# Nanobody variants against a COX assembly mitochondrial protein

The target is a COX assembly mitochondrial protein from Euphyllophyta.

Target sequence: MHPPLTLHKHPACAEIIQEFVKCHEDHPIAKFFGKCTNLKIKLDKCFRLEKEMKRKANFEQSKKMQERLKAQRAARKAQASENPIPE

Starting nanobody, numbered sequentially: QVQLVESGGGLVQAGGSLRLSCAASGRILLIVAMGWFRQAPGKEREFVAAITWSRGRTYYADSVKGRFTISRDNAKNTVYLQMNSLKPEDTAVYYCAAPLIVQGPGGTGVDDYWGQGTQVTVSS

The two are predicted to dock like this:
């Protein structure tokens, strides 16, 4: 009934996870020889898509942080030029 | 890094009993089912028994019904096969198998996992 932890971790794949589990509940002998293999392939693709989307989001967030740091360094450098440190 | 490890095989006389264990280890997100297959020399691998993980439904090959009992311990990620009234025809390598959803270094994956097998020999 409950792999709710797995479903919560992968909400985009939750329906496919439920279909995969149900297939094995209904066809346990066939699970090693093909009846649930199409669902396994579909689920594998879903996890791969999820990983690619997470990687893309992390790259975009890292790029935004680098742009903020660059702007901070430029602002700090401009302030240092207005008030140079006495030698 | 996920492994299925069988234990409990050995040599036993006909009419005797053995209990096989299979523990799943590693970063496992979901066990869907676990089961046992066996392969005798010169024969094809055959299904023995399976248990679904969430609901605990059990399935048996006709050749072992009434003699073998499959059970699970969800907390230990372990399946057991209690084999009673053993016959020489039960002599085989017994393999544990499971469809698992796992957390690997490259992310979440799904596959069918197999143990290395444990030898069961039933002498007359």
């Amino acid at each position: 009934m409950h792999p709710p932890l797995t479903l919560h971790k992968h909400p985009a794949c939750a329906e496919i996870i439920q279909e995969f589990v149900k297939c094995h509940e209904d066809h346990p002998i066939a699970k090693f020889f093909g009846k649930c293999t199409n669902l396994k392939i579909k689920l594998d693709k879903c996890f791969r898509l999820e990983k690619e989307m997470k990687r893309k989001a992390n790259f975009e967030q890292s790029k935004k942080m680098q742009e903020r740091l660059k702007a901070q360094r430029a602002a700090r450098k401009a302030q240092a030029s207005e008030n140079p440190i006495p030698e | 890094q996920v492994q299925l490890v069988e234990s409990g095989g050995g040599l036993v006389q006909a009419g005797g009993s053995l209990r096989l264990s299979c523990a799943a280890s590693g970063r496992i997100l979901l066990i869907v089912a676990m089961g046992w297959f066996r392969q005798a020399p010169g024969k094809e691998r055959e299904f023995v028994a399976a248990i679904t993980w969430s609901r605990g439904r059990t399935y048996y090959a006709d050749s072992v019904k009434g003699r073998f009992t499959i059970s699970r311990d969800n907390a230990k990620n372990t399946v057991y096969l209690q084999m009673n009234s053993l016959k020489p025809e039960d002599t085989a390598v017994y393999y544990c198998a499971a469809p698992l959803i796992v957390q690997g270094p490259g992310g979440t994956g799904v596959d069918d996992y197999w143990g290395q097998g444990t030898q069961v020999t039933v002498s007359s």

All structures and outcomes here are computed predictions, not measurements.

## A33Y + P99F + T108D + G109E

A33Y + P99F + T108D + G109E in the binder is expected to lower affinity sharply. In the parent sequence, CDR3 residue P99 rests against target H24 and F32, and T108 hydrogen-bonds to target H10. The variant has no reliable pose, possibly because the new aromatic rings crowd the interface.

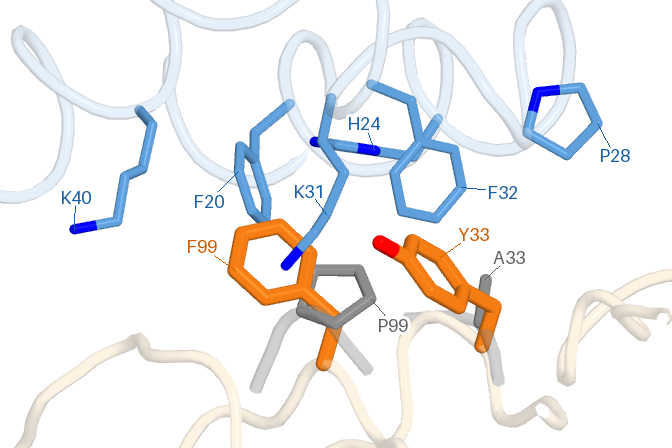
P99F and A33Y near target H24, K31 and F32, with old side chains gray, new ones orange and target residues blue. Here and below, any dashes link polar atoms that lie close in one sampled model; the text goes by what most predictions agree on, which may be fewer bonds.

## R57E + A98G + V110I + D111N

With R57E + A98G + V110I + D111N, predicted binding goes down. The edits remove the charges that pair R57 with target D26 and D111 with target K40, and enlarge V110, which sits among target F20, K40, L43, D44 and F47. Lost charge pairing may contribute, but docking is too uncertain to tell.

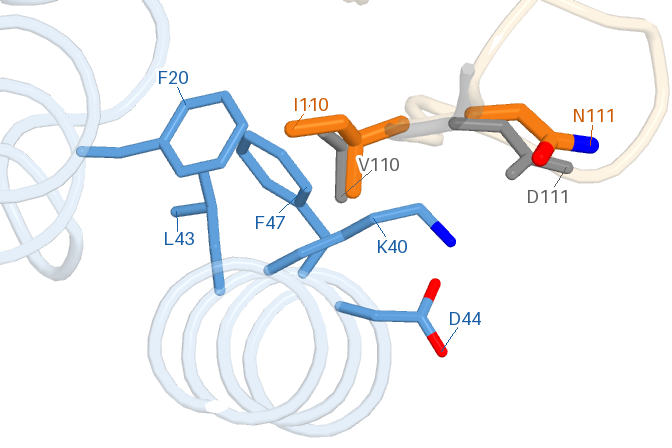
V110I and D111N with target F20, K40, L43, D44 and F47.

## S54F + A97T + D112W

The S54F + A97T + D112W mutant looks like a large step backward in the prediction. Tryptophan cannot replace the salt bridge from D112 to target K40, while S54 and A97 have little target contact to lose. No dependable pose emerges to separate their effects.

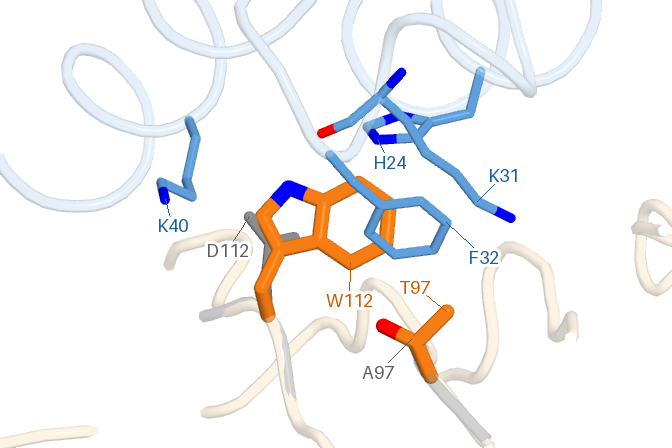
D112W and A97T overlaid on the parent's pose, with target H24, K31, F32 and K40.

## M34Y + S54Q + P99E + T108W

For M34Y + S54Q + P99E + T108W, predicted binding is much lower. The complex is unresolved, but P99E plausibly puts a charge against target F32, and T108W removes a hydroxyl suited to target H10.

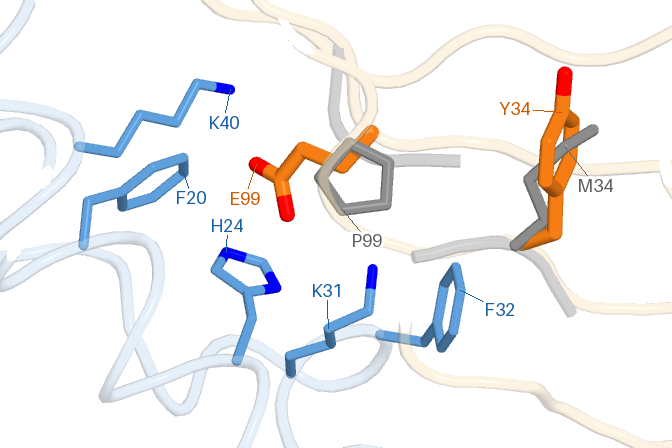
P99E and M34Y with target F20, H24, K31, F32 and K40.

## L29D + A50L + R57K + P99G

The computed outcome of L29D + A50L + R57K + P99G is essentially no change, although the pose differs. L50 gains hydrophobic contact with target I29, F32 and F33. Meanwhile, D29 loses the backbone hydrogen bond to target T6, K57 lacks the bridge to target D26, and G99 only grazes the target. Gains and losses may cancel, and the parent sequence is retained.

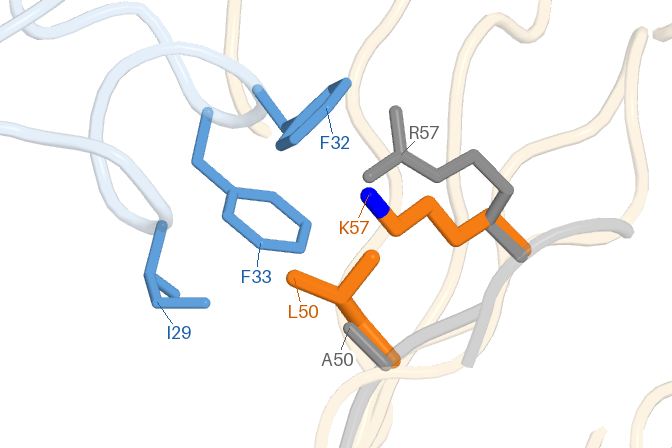
A50L and R57K with target I29, F32 and F33, the old binder overlaid on the new pose.

## A33S + Y59S + A97I

The A33S + Y59S + A97I variant is predicted to bind more strongly than the parent sequence. S33 in CDR1 adds a hydrogen bond to target K31. S59 in CDR2 gives up tyrosine's bond to the target E25 backbone but lies against target P28 and I29. I97 and the binder's framework F47 both gain contact with target F32, suggesting better burial of that ring. This variant becomes the parent sequence.

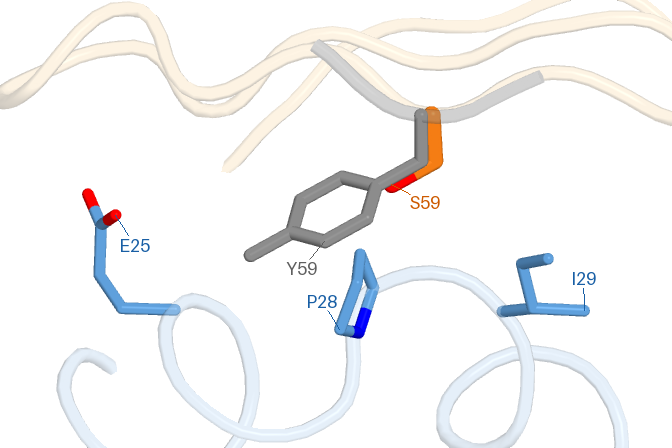
Y59S with target E25, P28 and I29.

## S33F + T108H + G109A

S33F + T108H + G109A is expected to lower affinity. F33 meets target H24, K31 and F32 but cannot keep serine's hydrogen bond. H108 preserves threonine's contacts, and A109 remains peripheral. Binder L29, A50 and S59 lose contacts with target T6, F32 and P28, respectively, so the larger ring may displace the binder.

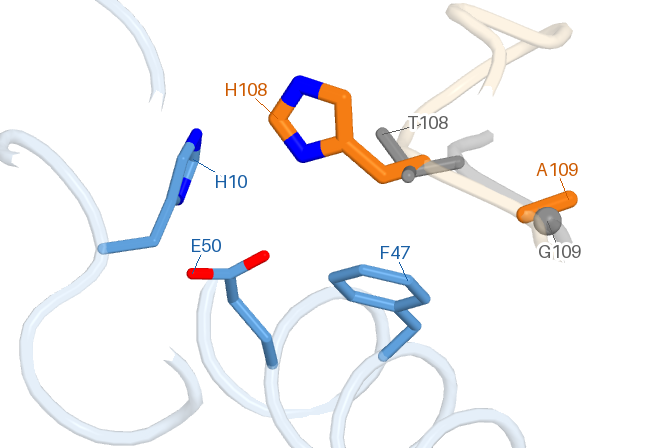
T108H and G109A with target H10, F47 and E50.

## T52G + R57V + V110S

With T52G + R57V + V110S, modelled binding goes down. Both CDR2 edits remove hydrogen bonds to target E25. S110 bonds to target K40 and D44 but abandons valine's packing with target F20, L43 and F47. Binder D111 and D112 also lose their bridges to target K40, and I101 leaves target I17. The new polar contacts apparently fail to compensate.

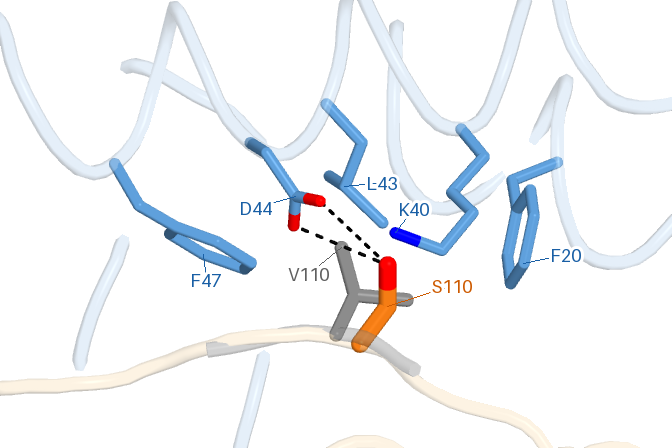
V110S with target F20, K40, L43, D44 and F47.

## T52L + P105R + T108K

The T52L + P105R + T108K mutant looks like an improvement in the model. K108 trades the hydrogen bond to target H10 for a salt bridge with target E50, while staying against target F47. L52 contacts target E25 without threonine's hydrogen bond, and R105 has no stable partner. The new bridge may outweigh these losses and those at binder L29, R55 and S59. The variant becomes the parent sequence.

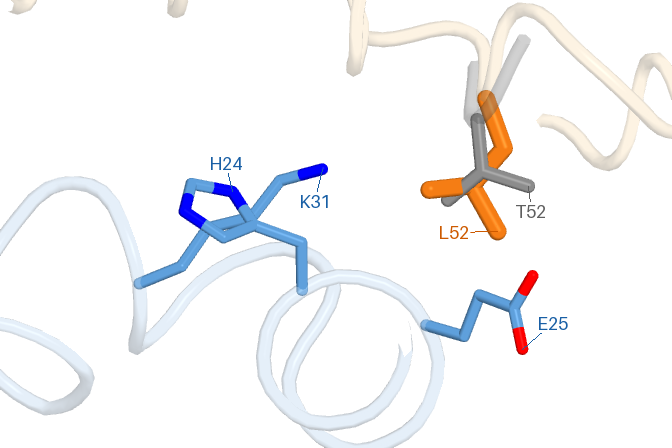
T52L with target H24, E25 and K31.

## G107K + K108R + D112K

For G107K + K108R + D112K, predicted binding is far lower, with no credible pose. R108 keeps the charge that suits target E50, but D112K turns a partner of target K40 into a like charge. Repulsion is plausible, as is loss of loop flexibility at G107.

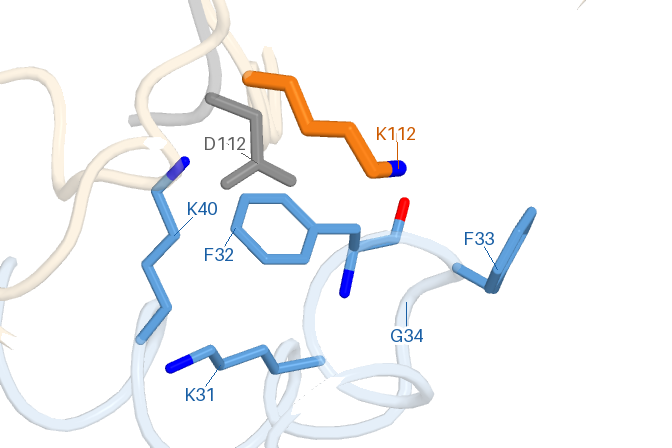
D112K with target K31, F32, F33, G34 and K40.

## A50G + I101P + V110T

The computed outcome of A50G + I101P + V110T is a large loss. In the parent sequence, A50 touches target F32, I101 spans target I17 and F47, and V110 contacts the neighboring hydrophobic patch. The variant cannot be placed reliably, perhaps because all of these nonpolar contacts weaken and proline constrains CDR3.

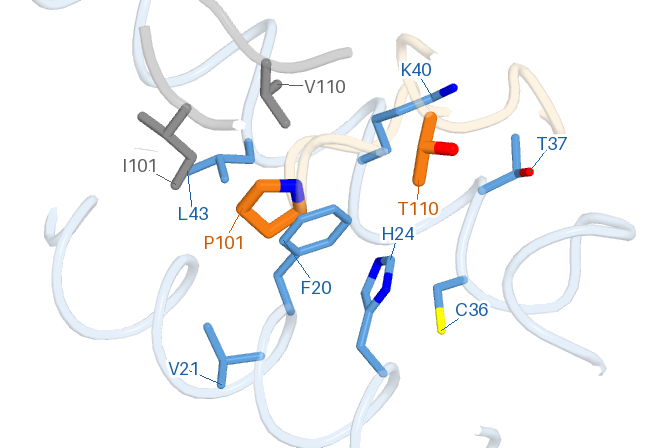
V110T and I101P overlaid on the parent's pose, with target F20, V21, H24, K40 and L43.

## L52T + S59Y + I97A + K108T

The L52T + S59Y + I97A + K108T variant is predicted to bind much less strongly than the parent sequence. These reversions restore the bond from T108 to target H10 and one from the G106 backbone to target K51, but remove the bridge to target E50. A97 still touches target F32, yet binder F47 loses target F32 and F33, and I101 loses target I17. The reverted positions evidently matter as a group.

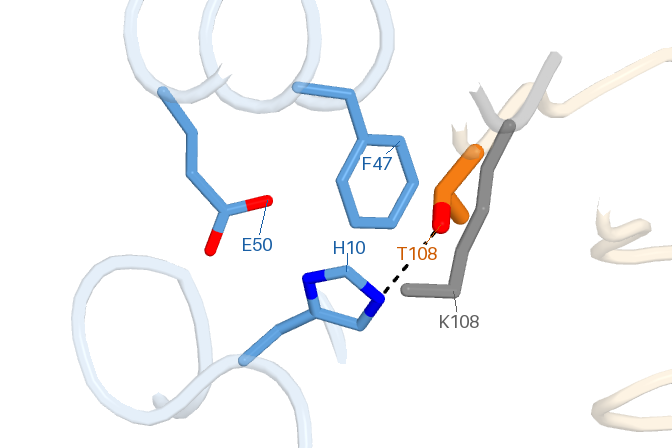
K108T with target H10, F47 and E50.

## S54R + S59D + G109E

S54R + S59D + G109E is expected to reduce affinity greatly. S54 and G109 only brush the target, whereas S59 lies against target I29, a poor neighbor for aspartate. Without a trustworthy pose, that explanation is tentative.

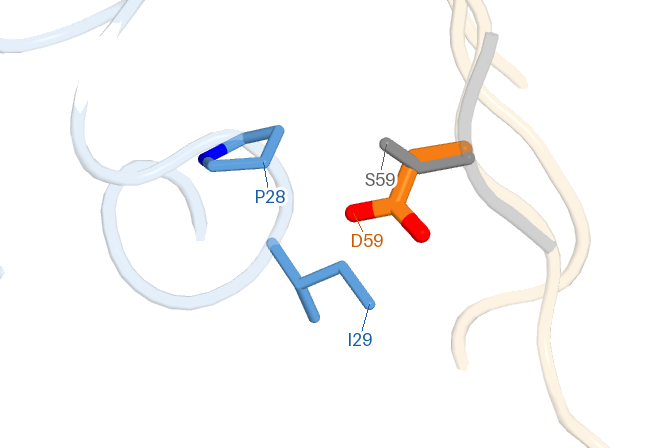
S59D overlaid on the parent's pose, with target P28 and I29.

## L30Y + A50W + I97Y + G109F

With L30Y + A50W + I97Y + G109F, predicted binding drops steeply and docking is indeterminate. A50 and I97 already meet target F32, so large rings may overfill that space. The earlier tolerance of L50 came with a different pose.

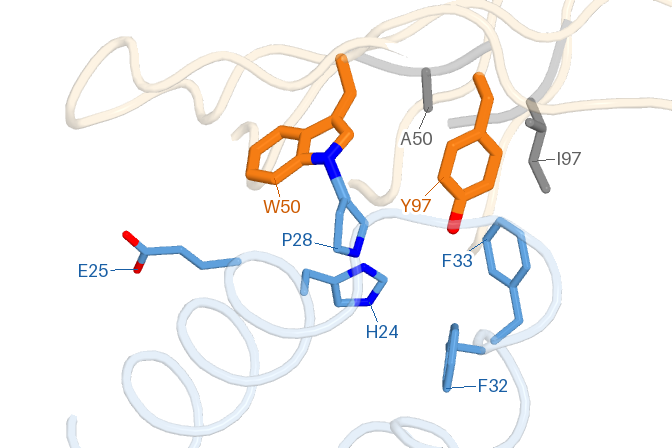
A50W and I97Y with target H24, E25, P28, F32 and F33.

## L30R + S54N + S59N + I101T

The L30R + S54N + S59N + I101T mutant looks like a major step backward computationally. L30R brings charge near target I17 and V21, and I101T shortens and polarizes a side chain contacting target I17 and F47. Both seem ill suited to this nonpolar surface, though no pose is secure.

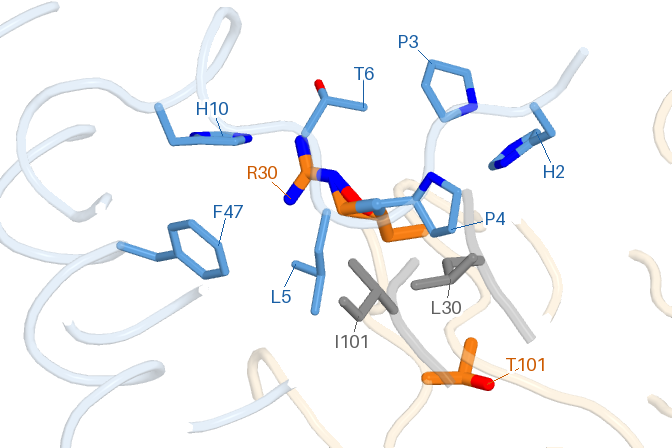
L30R and I101T with target L5, T6, H10 and F47.

## S33A + S54E + G106S

For S33A + S54E + G106S, modelled binding is much lower. A33 cannot donate serine's hydrogen bond to target K31, E54 could repel target E25, and G106S may restrict CDR3 near target K51. The lack of a settled pose leaves the cause open.

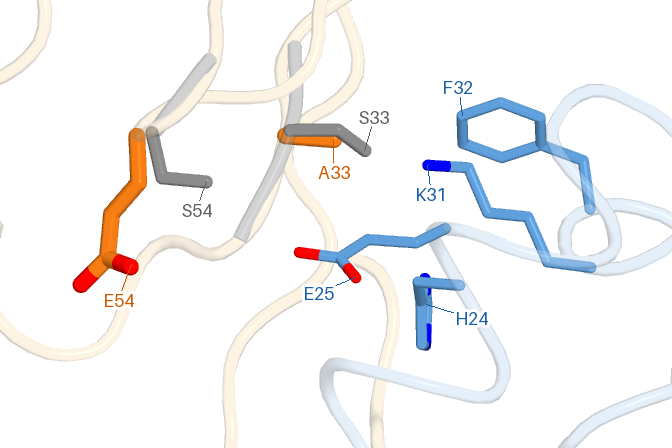
S33A and S54E overlaid on the parent's pose, with target H24, E25, K31 and F32.

## L30M + V32L + R57S + G109R

The computed outcome of L30M + V32L + R57S + G109R is an improvement. M30 turns a glancing approach into packing against target I17, and L32 keeps valine's contacts with target F20, V21 and H24. Position 57 has no stable contact before or after, and R109 stays marginal. Binder S54 gains a hydrogen bond to target E25, while D112 loses its bridge to target K40. Fuller CDR1 packing may explain the gain, and the edits are kept.

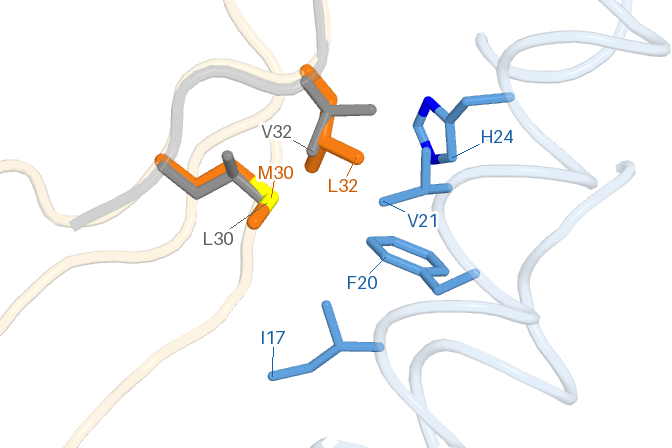
V32L and L30M with target I17, F20, V21 and H24.

## The final design

The best design is L30M + V32L + A33S + T52L + R57S + Y59S + A97I + P105R + T108K + G109R. Its interface is modelled with confidence, and it is predicted to bind far better than the starting nanobody.

Final sequence: QVQLVESGGGLVQAGGSLRLSCAASGRILMILSMGWFRQAPGKEREFVAAILWSRGSTSYADSVKGRFTISRDNAKNTVYLQMNSLKPEDTAVYYCIAPLIVQGRGGKRVDDYWGQGTQVTVSS

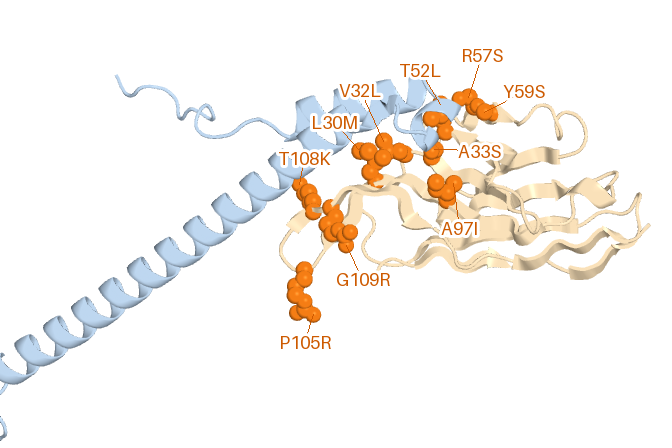
The final complex, with the target pale blue, the binder pale orange and side chains that differ from the start as orange spheres.

## What the target wants from a binder

No edit is tested alone, so these preferences are inferences. The predictions favor nonpolar cover for two mainly helical target regions. Binder M30, L32, I101 and V110 cover the one formed by target I17, F20, V21, L43 and F47. Binder A50, I97 and P99, with framework F37 and F47, surround target F32, and the framework rings also reach target F33.

Around these regions, the predictions favor small hydroxyl side chains at binder 33 for target K31, at 54 for target E25 and at 59 beside target I29. They also favor lysine at binder 108 for target E50 and aspartate at 111 for target K40. The starting salt bridges from binder R57 and D112 appear dispensable.

The predictions disfavor variants with new aromatic rings at binder 33, 50, 97 or 99, polar replacements at 101 or 110, or a positive charge at 112, facing target K40.